Target, an Aeromonas nucleoside-diphosphate sugar epimerase/dehydratase (possibly one domain of it): MTHYNLFESAPCCIHLFSFLEFLREQKKIDFMPHSRLDTKGLGRKMLIFGAGEAGKKVHDILKNKYIIMAFVDNDATKHDDILNGLPIISPRTIANIDFDVIYIASQYRKEIYCQLIDDIGIEPKKLIF

Starting design, a 63-residue minibinder: QSVQEWFFSMSEREQRRLFREGMRVLLGEEYGEEAAEEGLSEEEFERQFRAMRRRMRRLLAAQ

In silico complex, binder last:
């Protein structure tokens, strides 16, 4: 039995989200240059969680750096649609896909972050928000 | 429970481990997997950990 994952339980998930937000703010002020969208992760496979306006913008910004495989959205009415030439898929299928990272492009970032960790079991290191 | 209260409920050793993992995530986002694995030098890690911890302490005192 894994005794302590640094990222435990639902309260831990919420606190981890807040801690990472805090570190990003510190990074902007005290630690090092920052640009979440200037990542040098060329060639990594990405899913974009959020098939709305934010997701479209993230796709436009990152399509030259990442291999963007699909959009993911909780809204089942979108799951048969194509956005920016890519399928919109159900979160239920994420576990069956060979991806490197998920970019959370939604105003509901905290809720989706916890959904991905608690319900789907994605490692926090694979999540960008 | 605020993130400050949660953070200081841990031992300093666990705070360092959390900070190391958090920096691994942020370095990976900004500079890629190789930078995340390399991490900060020991000297820079200690400097940044102490700075972060002091700021967290200030926020706790202000709430």
């Amino acid at each position: 039995m894994t005794h302590y994952n640094l990222f435990e339980s639902a309260p831990c998930c919420i606190h981890l989200f807040s801690f990472l937000e805090f570190l990003r703010e510190q990074k902007k002020i005290d630690f090092m240059p920052h640009s979440r969208l200037d990542t040098k992760g060329l060639g990594r496979k990405m899913l974009i969680f959020g098939a709305g306006e934010a997701g479209k913008k993230v796709h436009d910004i990152l399509k030259n750096k990442y291999i963007i495989m699909a959009f993911v959205d909780n809204d089942a009415t979108k799951h048969d649609d194509i956005l920016n030439g890519l399928p919109i898929i159900s979160p239920r299928t994420i576990a069956n896909i060979d991806f490197d990272v998920i970019y959370i492009a939604s105003q509901y970032r905290k809720e989706i972050y916890c959904q991905l960790i608690d319900d789907i079991g994605i490692e926090p290191k694979k999540l960008i928000f | 429970q605020s993130v400050q209260e949660w953070f200081f409920s841990m031992s300093e050793r666990e705070q360092r481990r959390l900070f190391r993992e958090g920096m691994r995530v942020l370095l990976g986002e900004e500079y890629g997997e190789e930078a995340a694995e390399e991490g900060l030098s020991e000297e820079e890690f200690e400097r940044q950990f102490r700075a972060m911890r002091r700021r967290m302490r200030r926020l706790l005192a202000a709430q």

The site centres on a target helix bearing the nonpolar F19, L20, F22 and L23, with charged R24 and K125 nearby. All three binder helices reach it. Every structure and outcome here is a computational prediction, not an assay result. Each trial mutates the template, the best design so far.

Trial 1 changes L to I at position 18 and G to Y at position 22. Predicted affinity class: compromised. In binder helix 2, L18 rests on target L6 and F19, and G22 grazes target L20 and L23. Tyrosine may be too big for that gap, but the variant has no reliable pose to inspect.

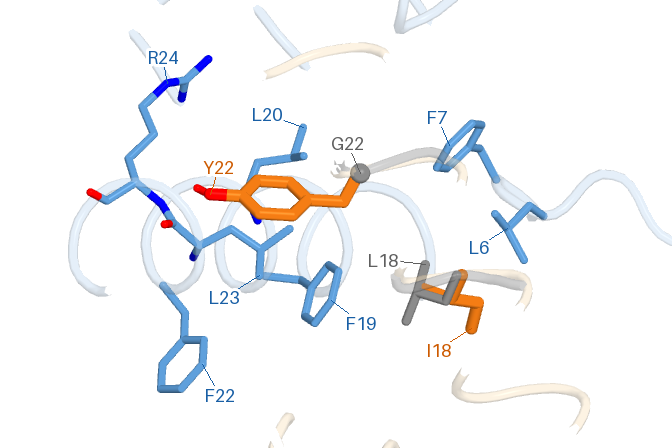
Mutations at 18 and 22, overlaid on the template's pose near target L6, F19, L20 and L23, with old side chains gray, new ones orange and target residues blue. Only one of the repeated predictions is pictured each time, with dashes for its possible hydrogen bonds; the discussion ignores those that don't recur across predictions.

Trial 2 tests W to S at position 6 and Q to Y at position 48. In silico, it looks like a downgrade. Binder W6 covers target H15 and F19, while Q48 brushes target F31. The new pose is uncertain, though losing tryptophan's broad ring is a plausible cost.

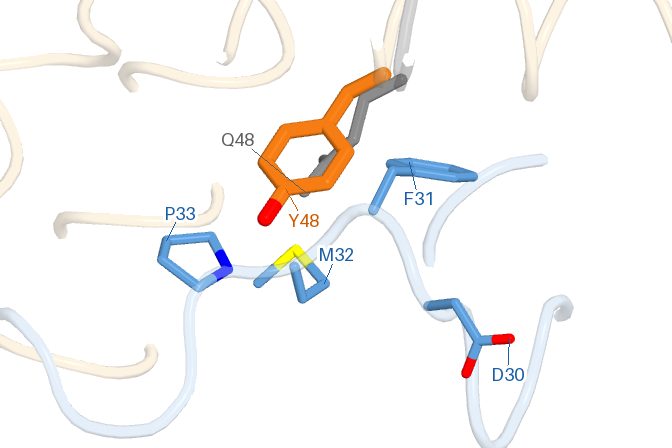
Q to Y at position 48, near target F31 and M32.

Trial 3 pairs L to P at position 18 with Q to Y at position 48. The target is expected to be bound worse than by the template. No dependable pose emerges. Proline lacks a backbone NH and could disturb binder helix 2, though the tyrosine may share the blame.

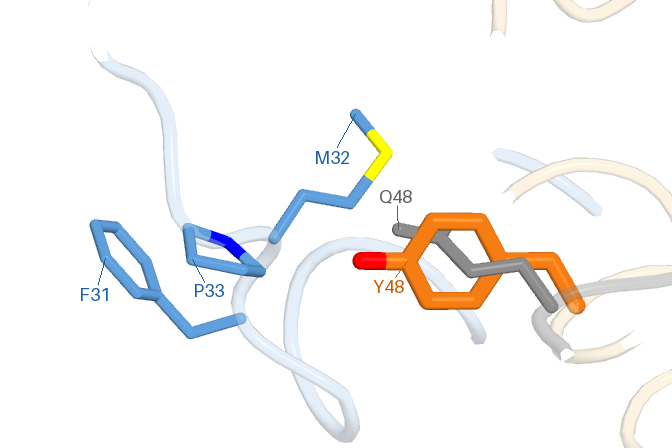
Q to Y at position 48, beside target F31, M32 and P33.

Trial 4 makes Q to V at position 1 and L to F at position 18. Modelled affinity falls. Binder Q1 lies against target H15 and makes a backbone hydrogen bond with it, while phenylalanine adds bulk by target L6 and F19. Without a trustworthy pose, the cause stays open.

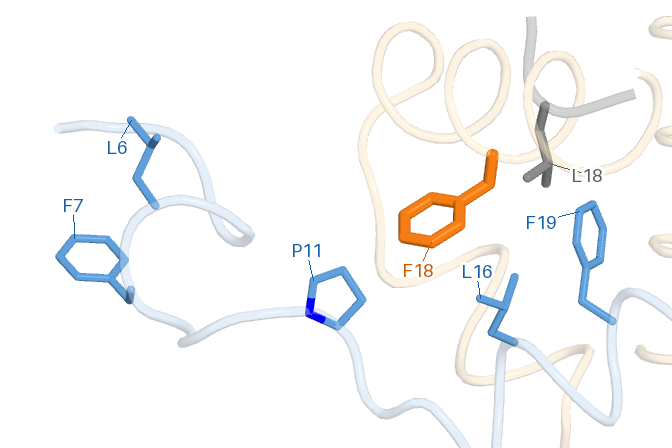
L to F at position 18, near target L6 and F19.

Trial 5 changes Q to S at position 48 and R to H at position 55. Computed affinity class: compromised. In binder helix 3, R55 lays its long side chain on target F22 and Q26. Histidine may lack that reach, but the variant cannot be placed reliably.

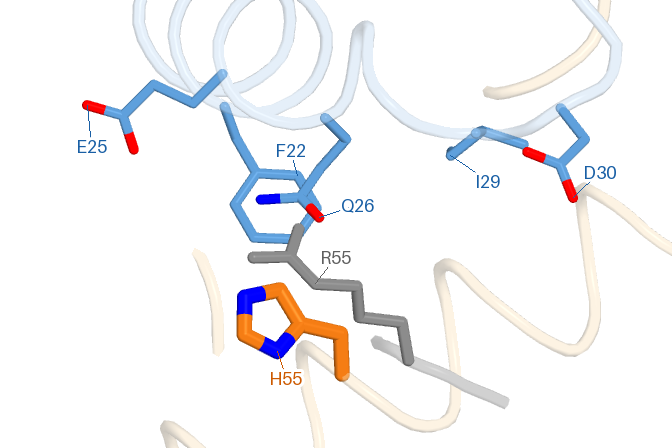
R to H at position 55, near target F22 and Q26.

Trial 6 combines L to M at position 26 with R to H at position 55. The model shows a weaker binder, again without a firm pose. Binder L26 sits against target L23 and R24, where flexible methionine might fit less snugly. Histidine 55 recurs, but is not tested alone.

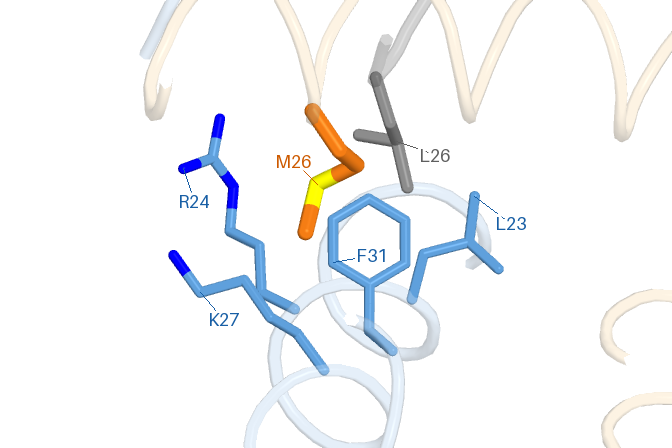
L to M at position 26, near target L23 and R24.

Trial 7 makes L to R at position 18 and V to I at position 25. The target should be bound, by prediction, about as well as by the template. Binder R18 loses target L6 but keeps F19, probably through its aliphatic stem. Binder I25 retains target L20 and K125 and adds P124. Loss and gain may cancel, or both may be minor.

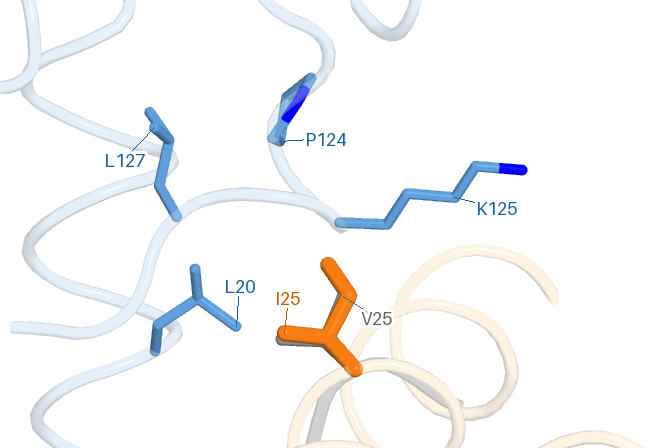
V to I at position 25, near target L20, P124 and K125.

Trial 8 tests G to Y at position 22 and E to D at position 33. Predicted affinity drops, and the pose is uncertain. Binder E33 has no steady target partner in this template, so crowding by tyrosine against target L20 and L23 is the likelier explanation.

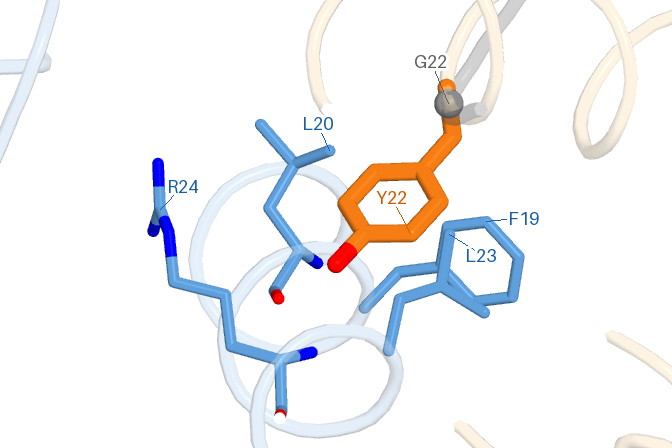
G to Y at position 22, overlaid on the template's pose near target L20 and L23.

Trial 9 changes F to L at position 7 and E to Q at position 29. Modelled affinity class: compromised. Binder F7 contacts target F19, and E29 forms a salt bridge with target R24 while touching I128. The mutations remove a ring and a charge, but no reliable pose shows which matters.

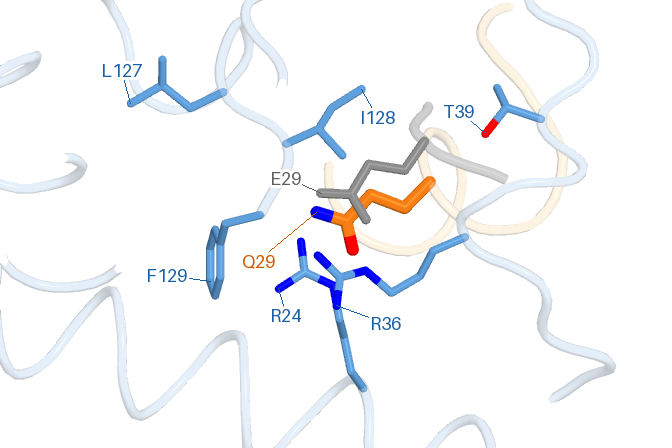
E to Q at position 29, overlaid on the template's pose near target R24 and I128.

Trial 10 is E to P at position 29. In silico, this looks like an upgrade, and it becomes the template. The salt bridge to target R24 and the contact with I128 go, and proline only grazes target R44. The pose shifts, bringing binder M23 onto target L23 and taking binder V25 off target L20. Proline's own contacts explain little, so its rigid backbone may favor a better seating.

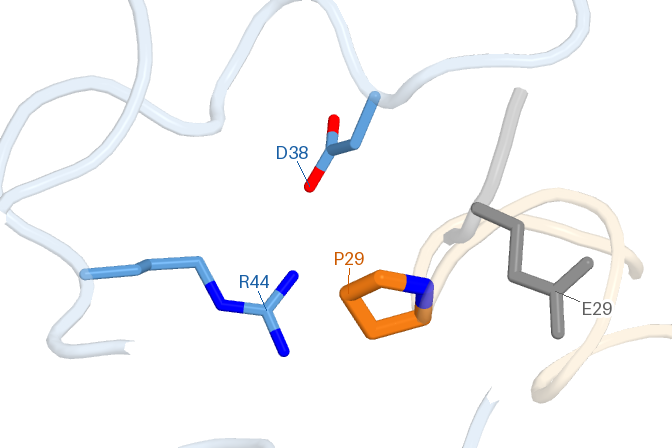
E to P at position 29, with the old binder overlaid on the variant's pose, near target D38 and R44.

Trial 11 is V to L at position 25. The target is expected to be bound about as well as before. Binder V25 touches only target K125, whereas leucine also reaches target F7, L20 and P124, and binder L26 gains target L20. The extra packing brings no clear benefit, and the template stays.

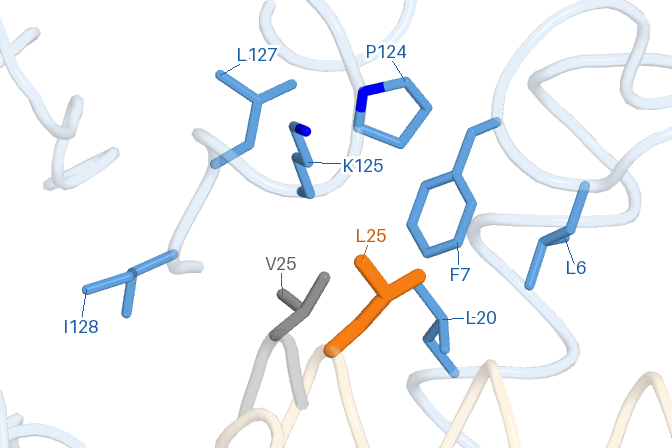
V to L at position 25, near target F7, L20, P124 and K125.

Trial 12 is L to M at position 59. Computed affinity stays about where it was. Both side chains lie on target F22, suggesting that either nonpolar residue can cover this ring.

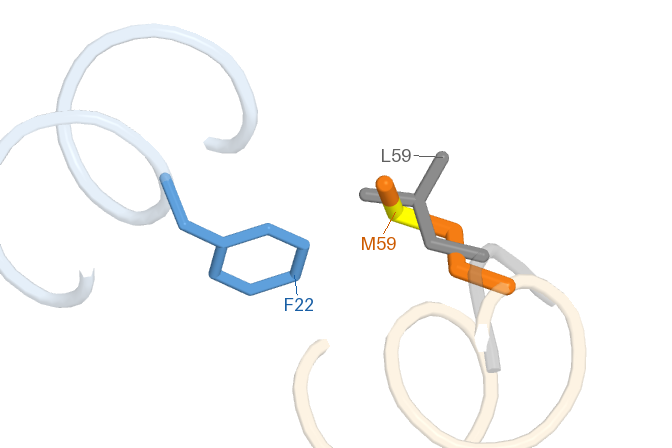
L to M at position 59, beside target F22.

Trial 13 makes V to A at position 3 and M to Y at position 52. Predicted affinity class: severely compromised. Binder V3 sits on target S18 and F19, and M52 on target F22 and Q26. Alanine may leave a gap and tyrosine may crowd, though no credible pose confirms either.

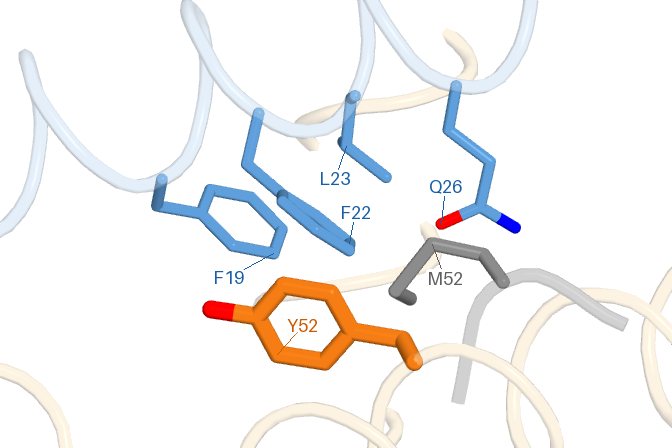
M to Y at position 52, near target F22 and Q26.

Trial 14 pairs L to I at position 18 with P to E at position 29. The calculation points to a downgrade. Binder I18 keeps target F19, and E29 regains its salt bridge to target R24 and its contact with I128. The pose shifts, undoing the exchange of contacts at binder M23 and V25. This supports proline being worth more than the salt bridge, although isoleucine may contribute.

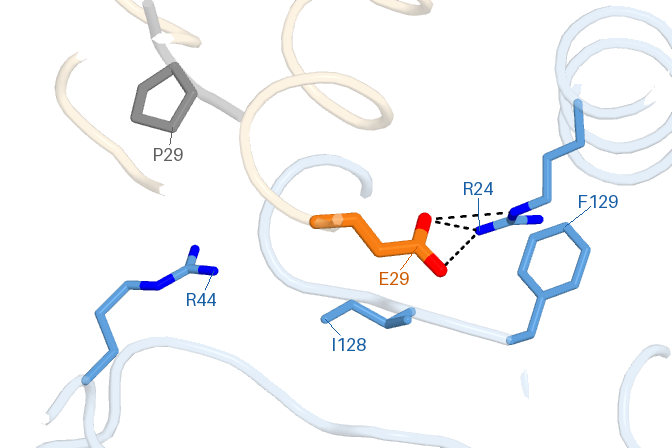
P to E at position 29, with the old binder overlaid on the variant's pose, near target R24 and I128.

Trial 15 changes M to I at position 23 and G to S at position 28. The target is predicted to be bound far better than by the template, and both mutations carry forward. Binder residue 23 leaves target L23 and K27 for F31, and serine meets target K125 where glycine had no steady partner. In the shifted pose, binder V25 and L26 reach target L20, and V25 also reaches P124. Helix 2 appears better seated, but the credit cannot be divided.

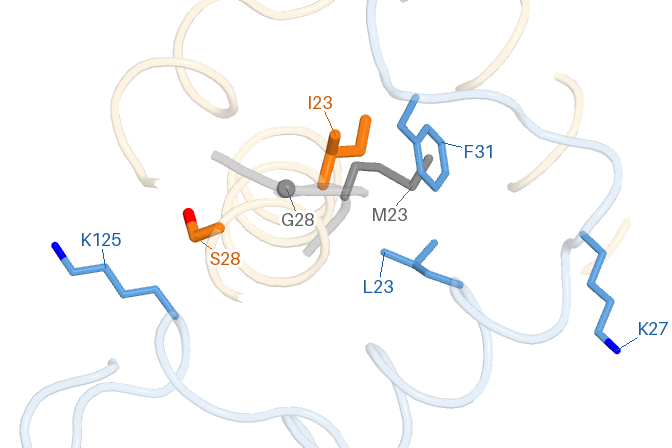
Mutations at 23 and 28, near target L23, K27, F31 and K125.

Trial 16 makes G to M at position 39 and M to L at position 52. Modelled affinity falls sharply. Binder M39, in a loop, and Q48 pick up target F31, while L52 adds target F19 and L23 to F22. However, binder E30 and Y31 lose target K40, and E30 loses its backbone hydrogen bond with target G41. The added nonpolar contacts seem not to repay the loss of that grip.

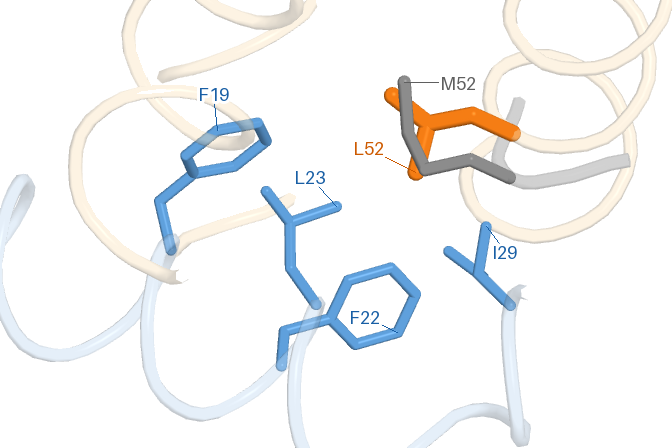
M to L at position 52, near target F19, F22 and L23.

Trial 17 combines V to L at position 25 with E to S at position 38. Computed affinity class: improved, giving a new template. Binder L25 adds target L16 to L20, P124 and K125. Binder residue 38 gives up target P33 and a salt bridge with R36, and just brushes target F31. Binder L18 and E21 lose target F7 and L6, respectively. Leucine alone was neutral in trial 11, so the gain may depend on the serine or the changed template.

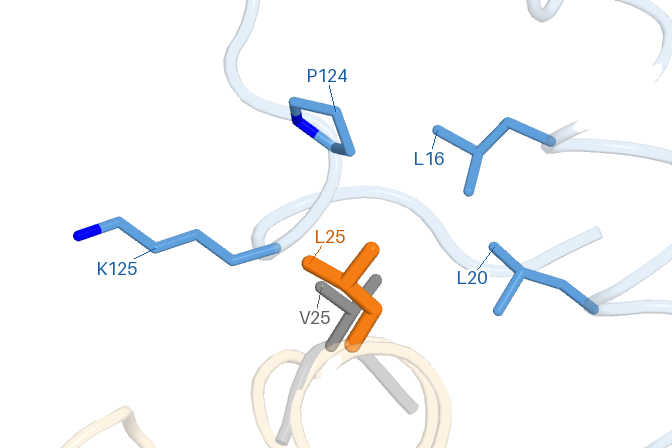
V to L at position 25, near target L16, L20, P124 and K125.

Trial 18 is S to L at position 38. In silico, it looks like a downgrade. Leucine finds no steady partner where serine brushed target F31. Binder S28 loses target K125, binder E30 loses target K40 and G41, and binder E14 nears the like-charged target E8. A small polar residue may let this loop and its neighbors settle better.

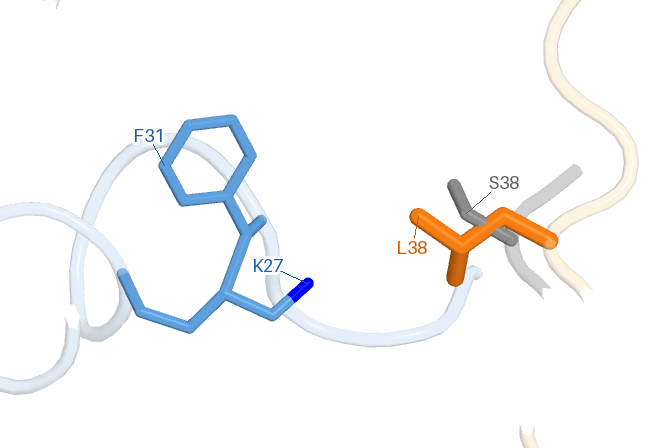
S to L at position 38, near target K27 and F31.

The best design comes from trial 17 and carries I23, L25, S28, P29 and S38. It has a confident modelled interface and is predicted to bind far better than the start.

Final sequence: QSVQEWFFSMSEREQRRLFREGIRLLLSPEYGEEAAESGLSEEEFERQFRAMRRRMRRLLAAQ

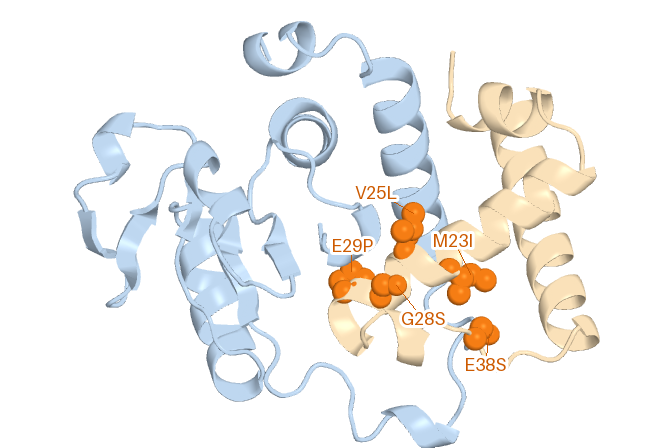
The final complex, with the target pale blue, the binder pale orange and side chains that differ from the start as orange spheres.

For this target, the predictions favor a nonpolar core. Binder V3, F7, L18 and M56 cover target F19, and binder M52, R55, M56 and L59 surround target F22, with methionine also acceptable at 59. Binder L25 and L26 supply aliphatic contacts to target L20, and binder I23 and L27 do so to target F31.

At the rim, they favor a small S28 by target K125, a rigid P29 against target residues 125 to 128, and a small polar residue at binder position 38. Acidic binder E30 and E33 pair with target K40 and K125, and E30 also hydrogen bonds to the backbone of target G41. Both variants that lose the K40 and G41 contacts fare worse.

The predictions disfavor leucine at binder position 38 and, on evidence from paired mutations only, tyrosine at 22, 48 or 52, histidine at 55, and smaller side chains at 3, 6 or 7. Salt bridges to target R24 and R36 appear dispensable, and extra packing seems not to pay when it unseats the rim.